A binder for this thioesterase domain-containing protein faces a mixed chemical problem. Leucines and aromatic rings on the target's helices and strands lie beside loops rich in charged side chains, so a nanobody has to cover greasy surface without stranding polar groups away from water. All structures and binding effects described here are predicted, and none has been measured.

Target sequence: MIHLRKEVTPEYLNGLGKEFLPELLNVEIVSLEEGRLTGSMEISHFHMAPNGYLHAASIIALADTCCGYGTAAHLPEGALGFTTIELKSNHLSTQRDGKILCVSTAQHIGRTTQVWDAIVTSAETGKKIAMFRCTQMILWPKN

Starting nanobody: QVQLVESGGGLVQPGRSLRLSCAASGYSISDYTMAWYRQAPGKQRELVASILAGGSATYADSVKGRFTISRDNGKNTVYLQMNSLKPEDTAVYYCNVIWAYYWGQGTQVTVSS

In silico complex, binder last:
Amino acid sequence: MIHLRKEVTPEYLNGLGKEFLPELLNVEIVSLEEGRLTGSMEISHFHMAPNGYLHAASIIALADTCCGYGTAAHLPEGALGFTTIELKSNHLSTQRDGKILCVSTAQHIGRTTQVWDAIVTSAETGKKIAMFRCTQMILWPKN
Amino acid sequence: QVQLVESGGGLVQPGRSLRLSCAASGYSISDYTMAWYRQAPGKQRELVASILAGGSATYADSVKGRFTISRDNGKNTVYLQMNSLKPEDTAVYYCNVIWAYYWGQGTQVTVSS
């Protein structure tokens, strides 16, 4: 049975993202528990598409990070890591400033794959911004 | 069986240098981000430095400019060169993949007058 790794905390995950895409895009991991992870993104000008909406890729970066870190926190003993093999995002609305939140939830935690959903909402209003799902392949030593 | 064996620690005076080694077996490090972590008594384990498969490295603010991580994929080994050591660097040092589940024994570094 695969459980939340006790050594993985929001502080640990935020440290891993330092000097990488999560830091660049203002992604912060807020909380982590069995099968569930919450992150946030403070919106800046650089998150926006030229048409004045949040760039879809900015929203995807938040959701993908929250799902990937969820997978990292629930890696089975002996695994070396994971890689994303599929993702899908449906964008339902936008936000131009302030903060958006992402809650990722595990739908399947197996030895060879994990499936995570994420819902992105406005921190200020609760309005649903996007729905997201990804599939992670778990990487094992070959020998 | 995956194993990571850290070595090269010791007792040194402030301002001195040490070079840590991490020999991996049971898998090839060549495709993975490798990292050094440290844990001081009573504190949580913290990331010190990481190195991508392609060789790019990142460092915790507390060690930038003093520590250098490197890798030798042919020897399946990761190194940490630690210069200008301070008492605050006293800890057990561990090496691992960035998404580590397994931890070795580590190697003790003690910096004191």

Numbering is sequential along each chain, without an antibody scheme. In the starting model, the binder's CDR3 places W99 among the target's L16, Y69, A72, L75, G81 and F82. CDR1 covers target L80, CDR2 meets target E19 and F20, and framework residues D61 and K64 form salt bridges with target K18 and E19. Every substitution is in the binder, and each variant is built on and compared with the best design so far, the incumbent.

The CDR1 substitution Y27H is predicted to weaken binding to the target. Y27 rests against the target's L80, and with histidine the complex cannot be placed reliably. A smaller, more polar ring is plausibly a poorer cover for leucine. The starting design remains the incumbent.

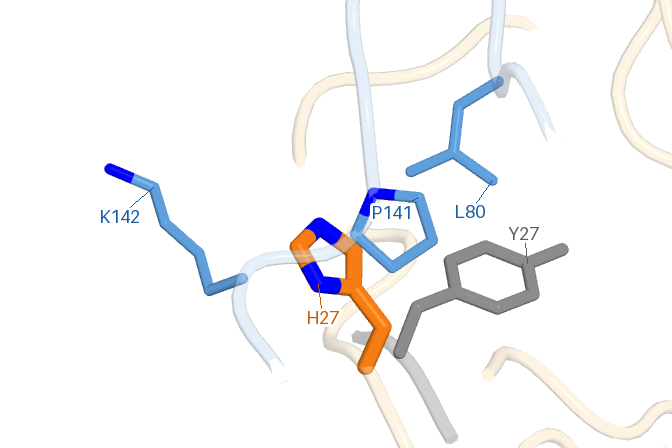
Y27H near target L80, P141 and K142, with the old side chain in gray, the new one in orange and target residues in blue. Only one of the repeated predictions is pictured each time, with dashes for its possible hydrogen bonds; the text goes by what most predictions agree on, which may be fewer bonds.

Following Y32H, also in CDR1, the modelled complex shows impaired binding. Y32 leans on the same target leucine, and histidine again leaves the docking uncertain. This suggests that being aromatic is not enough here, and that ring size or hydrophobicity matters. The substitution is dropped.

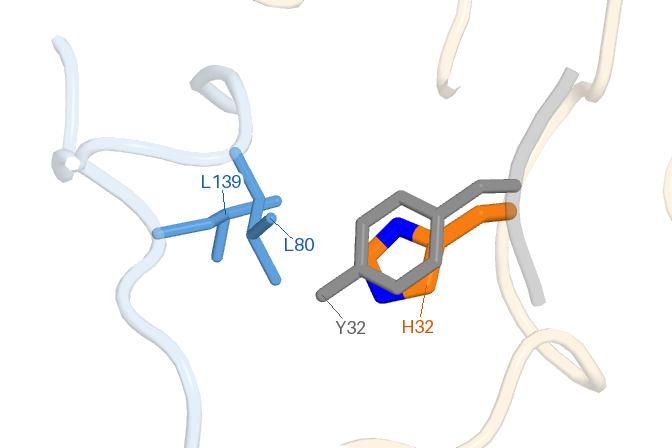
Y32H beside target L80 and L139.

With Y27L, A100S and Y101V together, predicted binding is reduced. The variant removes the ring of Y27 from target L80 and that of Y101 from target R5, P76 and E77. It also alters A100, whose backbone hydrogen-bonds to R5. No dependable arrangement emerges, so the loss cannot be assigned to any one substitution, and none is kept.

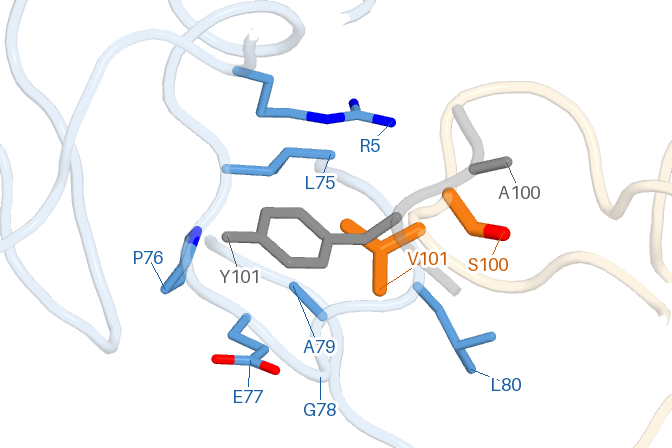
Y101V and A100S with target R5 and the stretch from L75 to L80.

T58L in CDR2 is expected to weaken binding. T58 lies against the target's E19 and F20, where a small side chain with both a hydroxyl and a methyl suits a half-polar setting. Leucine may be too bulky or too greasy, though its model is too uncertain to show which. Threonine stays.

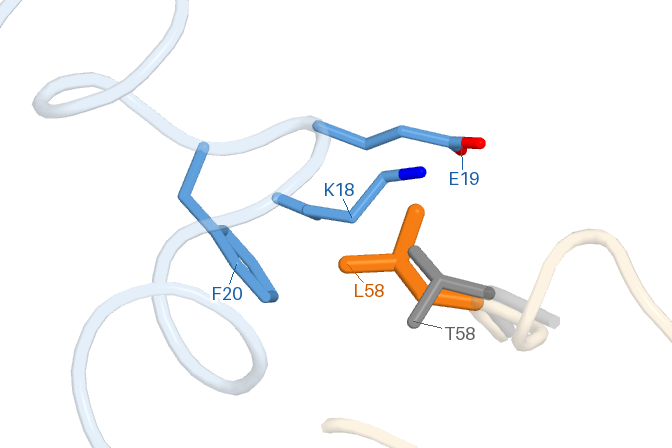
T58L next to target K18, E19 and F20.

Following Y32V, T58S and Y101G, the complex shows impaired binding in the prediction. Each substitution trims a contacting side chain, facing target L80, F20 and R5 respectively. Lost surface is a reasonable explanation, but the new contacts are unresolved, and the variant is set aside.

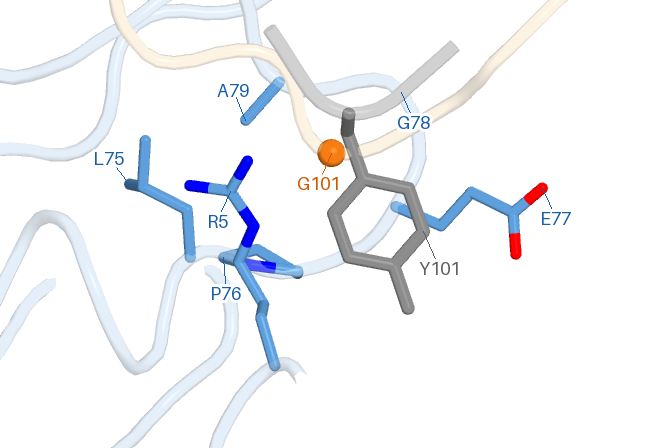
Y101G with target R5 and residues L75 to A79.

With Y32S and A100R, computed binding is sharply reduced. Serine gives up the ring against target L80, while arginine brings bulk and positive charge to a position whose backbone bonds to the target's own R5. Either could be costly, and with no trustworthy model of the complex, neither can be singled out. Both are discarded.

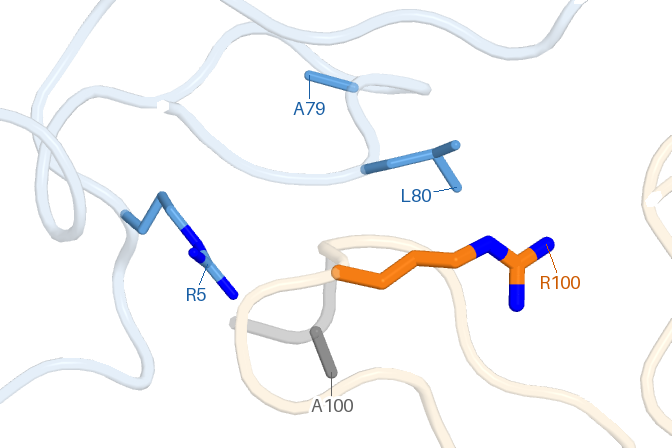
A100R near target R5, A79 and L80.

The CDR2 pair A53S and G54N leaves predicted binding about as it is. Neither position holds a lasting contact before or after, so the added polar groups appear to find no partner on the target. The incumbent is unchanged.

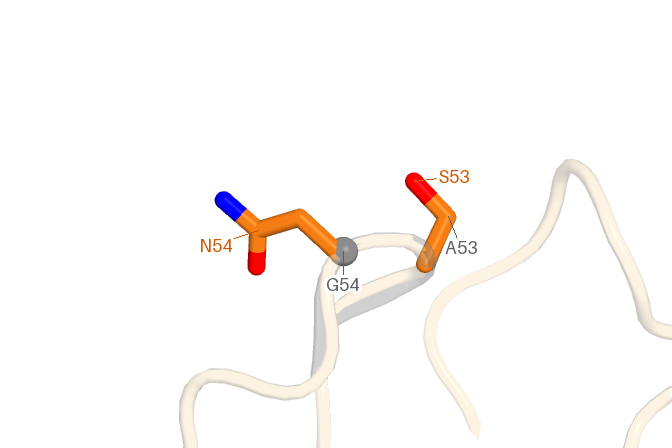
A53S and G54N, with no target residue close enough to be drawn.

Following T58I, the modelled complex shows severely impaired binding. Isoleucine keeps threonine's branched shape but replaces its hydroxyl with a larger hydrocarbon group, and the fit against target E19 and F20 gives way to an uncertain docking. Taken with T58L, this suggests that hydrophobic bulk is unwelcome here. The incumbent stands.

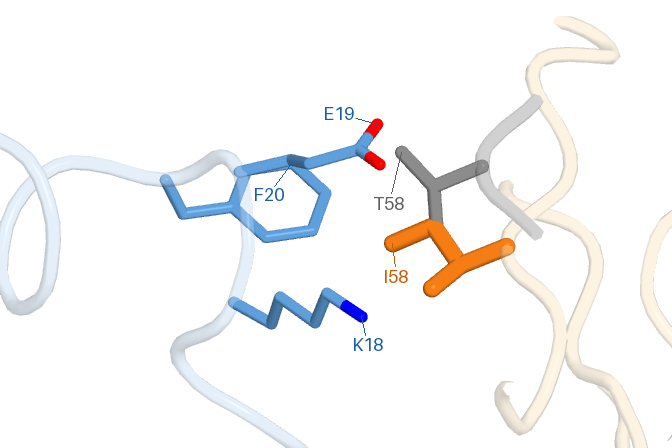
T58I facing target K18, E19 and F20.

With Y27I, T58Y and I98L, predicted binding is reduced. The variant takes a ring away from target L80, enlarges position 58, and reshapes I98, which touches target L16 and bonds through its backbone to target Y12. The outcome agrees with the earlier results at 27 and 58, but the unresolved model says little about leucine at 98. The variant is dropped.

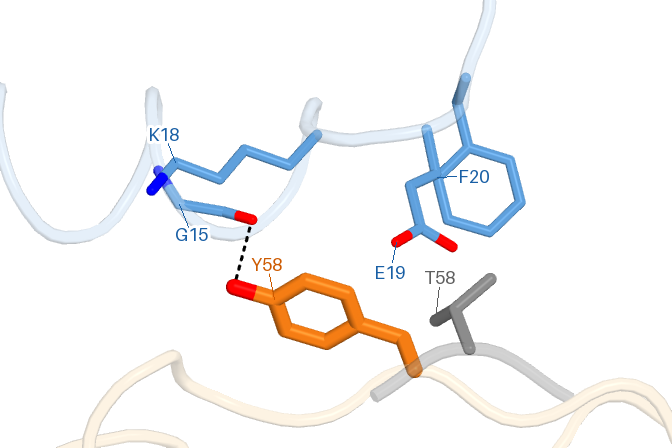
T58Y with target G15, K18, E19 and F20.

The combination Y27V, Y59E and W99E is predicted to weaken binding. Besides shrinking Y27, it places an acid at position 59, which grazes the target's acidic E19, and another in the hydrophobic pocket that W99 fills. Burying a charge is usually expensive, although no reliable structure confirms that cause. None of the three is kept.

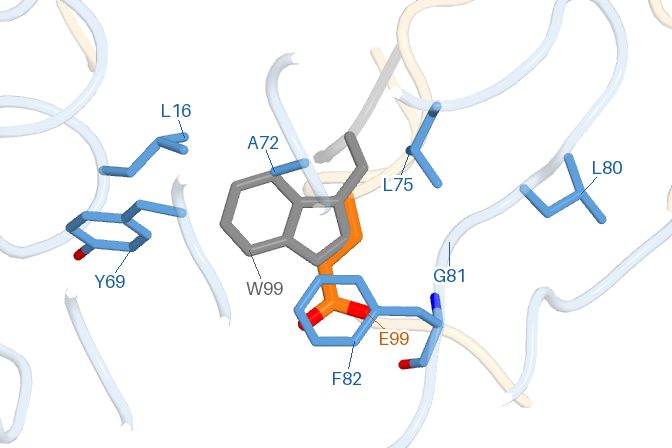
W99E among target L16, Y69, A72, L75, L80, G81 and F82.

Following G26S in CDR1, the complex shows impaired predicted binding. G26 only brushes target P141 and N143, and serine retains just the glancing contact with N143. Farther off, binder I98 loses its backbone hydrogen bond to target Y12. Glycine may permit a loop shape that seats the whole binder better, but the local contacts do not explain the loss. Glycine stays.

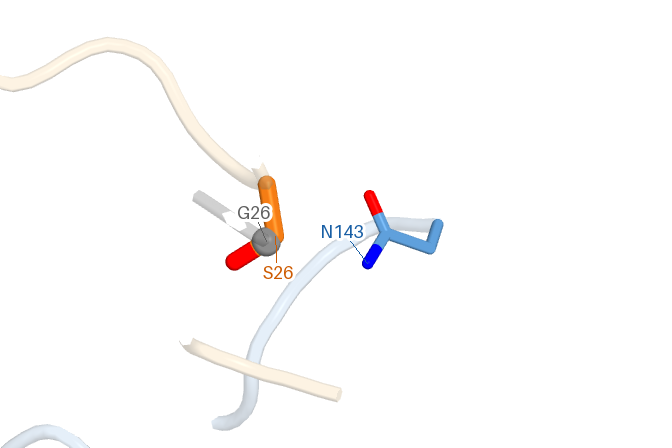
G26S beside target N143.

With S50L and Y101F, predicted binding is greatly enhanced. S50 in CDR2 has no stable partner, whereas leucine reaches the target's F20. Without its hydroxyl, the ring at 101 leaves target P76 and E77 and lies against R5, E7 and V8. These new nonpolar contacts apparently outweigh the loss of binder L47's contact with L16, Y102's contact with E77 and A100's backbone bond to R5. The pair shares the credit and becomes the incumbent.

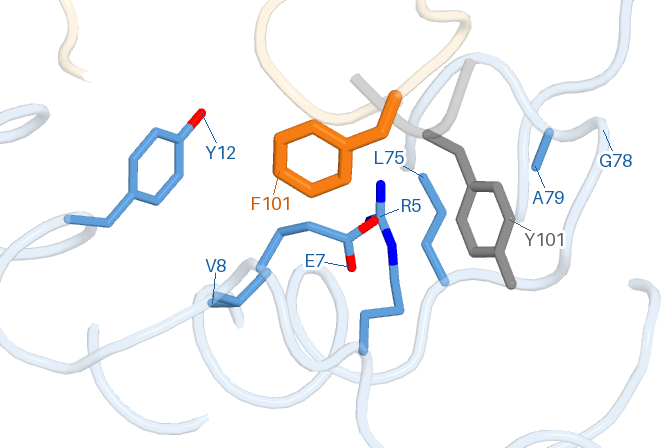
Y101F with target R5, E7, V8, Y12, L75, G78 and A79.

The CDR3 pair I98W and Y102N is expected to weaken binding greatly. Tryptophan touches target L16 and reaches F20, but the backbone bond to Y12 disappears, as does neighboring W99's bond to target R5. Asparagine gives up the hydrogen bonds that Y102 makes in the incumbent to the backbone of target G78 and A79, and only skims R5. Added hydrophobic contact seems a poor trade for these bonds, and the pair is discarded.

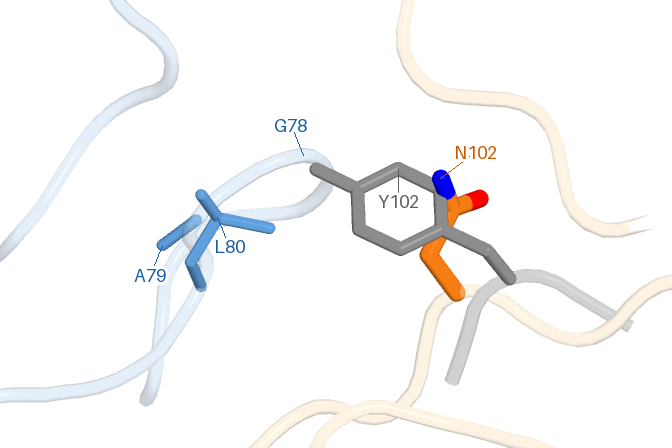
Y102N near target G78, A79 and L80.

Following V97A in CDR3, the modelled complex shows improved binding. V97 touches target L80 in the incumbent, while alanine makes no lasting contact. Elsewhere, binder W103 gains a hydrogen bond to target E7, and the salt bridge from binder D61 to K18 is lost. The smaller residue may let the loop settle differently, though the contacts alone do not account for the gain. V97A joins the incumbent.

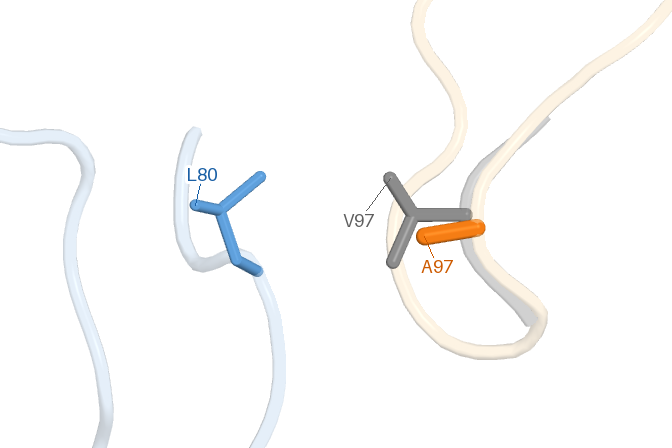
V97A beside target L80.

With D31G, Y32W and Y102Q, computed binding is enhanced. Position 31 stays clear of the target. W32 keeps the contact with target L80 and extends to L139 and W140, as suits a broader ring on a hydrophobic patch. Q102 trades tyrosine's bond to the G78 backbone for contact and a hydrogen bond with target E77. Binder W99 shifts from G81 and F82 toward L80, and binder V2 leaves P141. All three substitutions are carried forward, their separate contributions unknown.

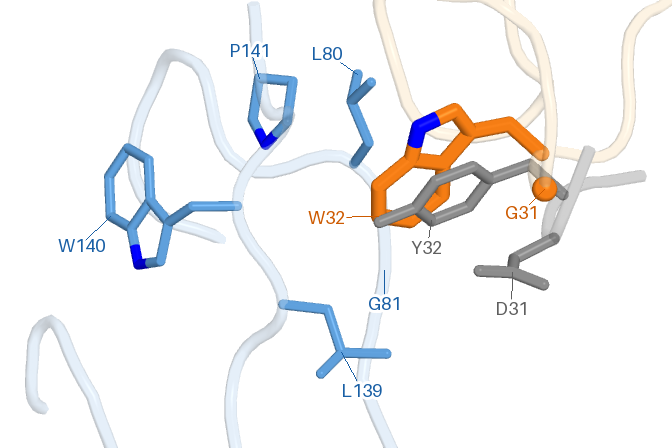
Y32W and D31G with target L80, G81, L139, W140 and P141.

The CDR3 reversion F101Y is predicted to weaken binding. F101 lies against target R5, E7, V8 and Y12. Tyrosine keeps R5 but turns toward E77 and hydrogen-bonds to the backbone of L75. Meanwhile, binder Q102 loses its hold on E77, and W99 loses contact with Y69. The hydroxyl seems to draw the ring out of a better seat, so even a new hydrogen bond can be a net cost. Phenylalanine stays.

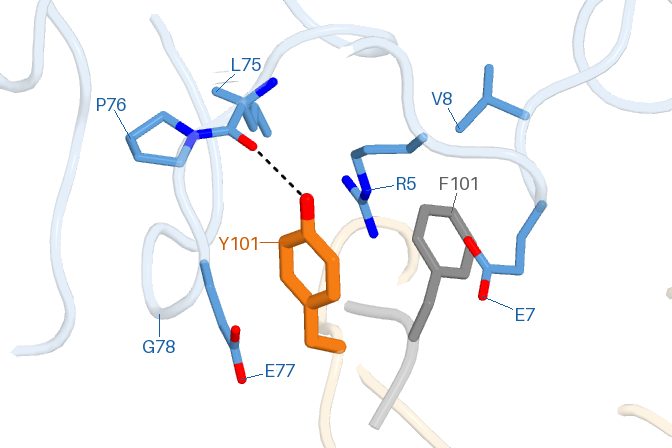
F101Y with target R5, E7, V8 and residues L75 to G78.

Following Y27Q, I98V and Q102D, the complex shows severely impaired binding in the prediction. Q27 keeps target P141 and gains a bond to the K142 backbone, but abandons L80. V98 preserves isoleucine's contacts. D102 loses target E77, as might be expected of a shorter side chain with the same charge as that glutamate. Binder W32 also loses W140, and W99 loses L80. The contacts point toward positions 27 and 102 without isolating either, and the incumbent is retained.

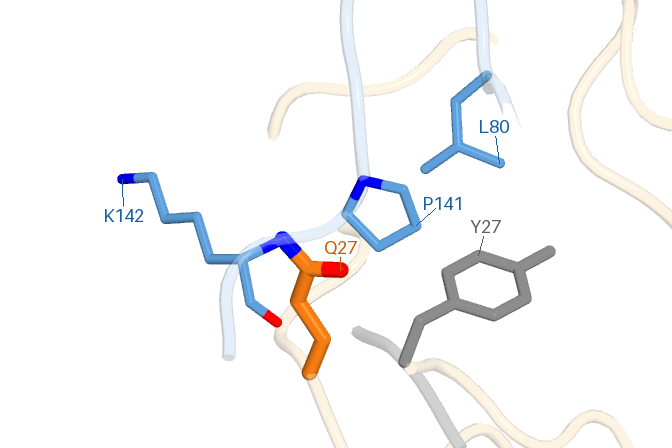
Y27Q near target L80, P141 and K142.

With W99V, predicted binding is sharply reduced. In the incumbent, W99 spans target Y12, L13, L16, Y69, A72, L75 and L80 while its backbone bonds to R5. Valine is hydrophobic but presumably far too small to fill that pocket, and the complex no longer has a well-defined arrangement. Tryptophan stays.

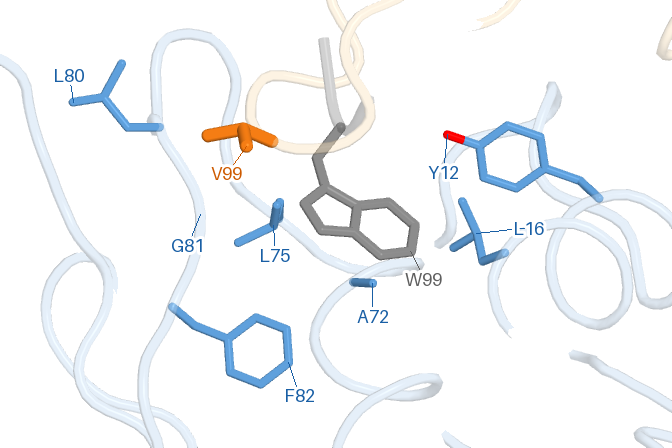
W99V among target Y12, L16, A72, L75, L80, G81 and F82.

The best design overall carries D31G, Y32W, S50L, V97A, Y101F and Y102Q. It is predicted to bind far better than the starting nanobody, with a confidently modelled interface that again includes the salt bridge from binder D61 to target K18.

Final nanobody: QVQLVESGGGLVQPGRSLRLSCAASGYSISGWTMAWYRQAPGKQRELVALILAGGSATYADSVKGRFTISRDNGKNTVYLQMNSLKPEDTAVYYCNAIWAFQWGQGTQVTVSS

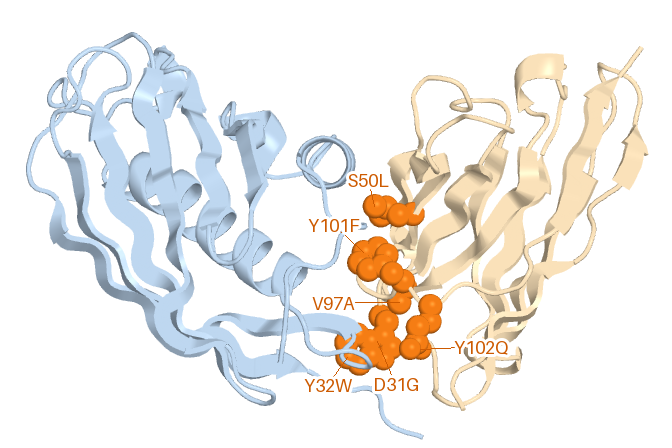
The whole final complex, with the target in pale blue, the binder in pale orange and the side chains that differ from the start as orange spheres.

The predictions favor a binder that meets this target's hydrophobic patches with large rings. Tryptophan at 99 fills the pocket around target L16, Y69 and L75, tyrosine at 27 and tryptophan at 32 cover L80 and its surroundings, and phenylalanine at 101 lies by V8 and Y12. Leucines at 50 and 52 meet target F20. Position 58 does best as the small, partly polar threonine, and positions 26 and 97 as glycine and alanine. The favored polar contacts are the backbone bonds from binder 98 and 99 to target Y12 and R5, the bond from binder Y37 to Y12, a neutral amide at 102 facing E77, and the framework salt bridges to K18 and E19.

The same predictions argue against shrinking the rings at 27, 32 and 99, or adding hydrophobic bulk at 58 or a hydroxyl at 101. Less certainly, because these changes come only in combinations, they also disfavor a large ring at 98 and new charges at 99, 100 or 102.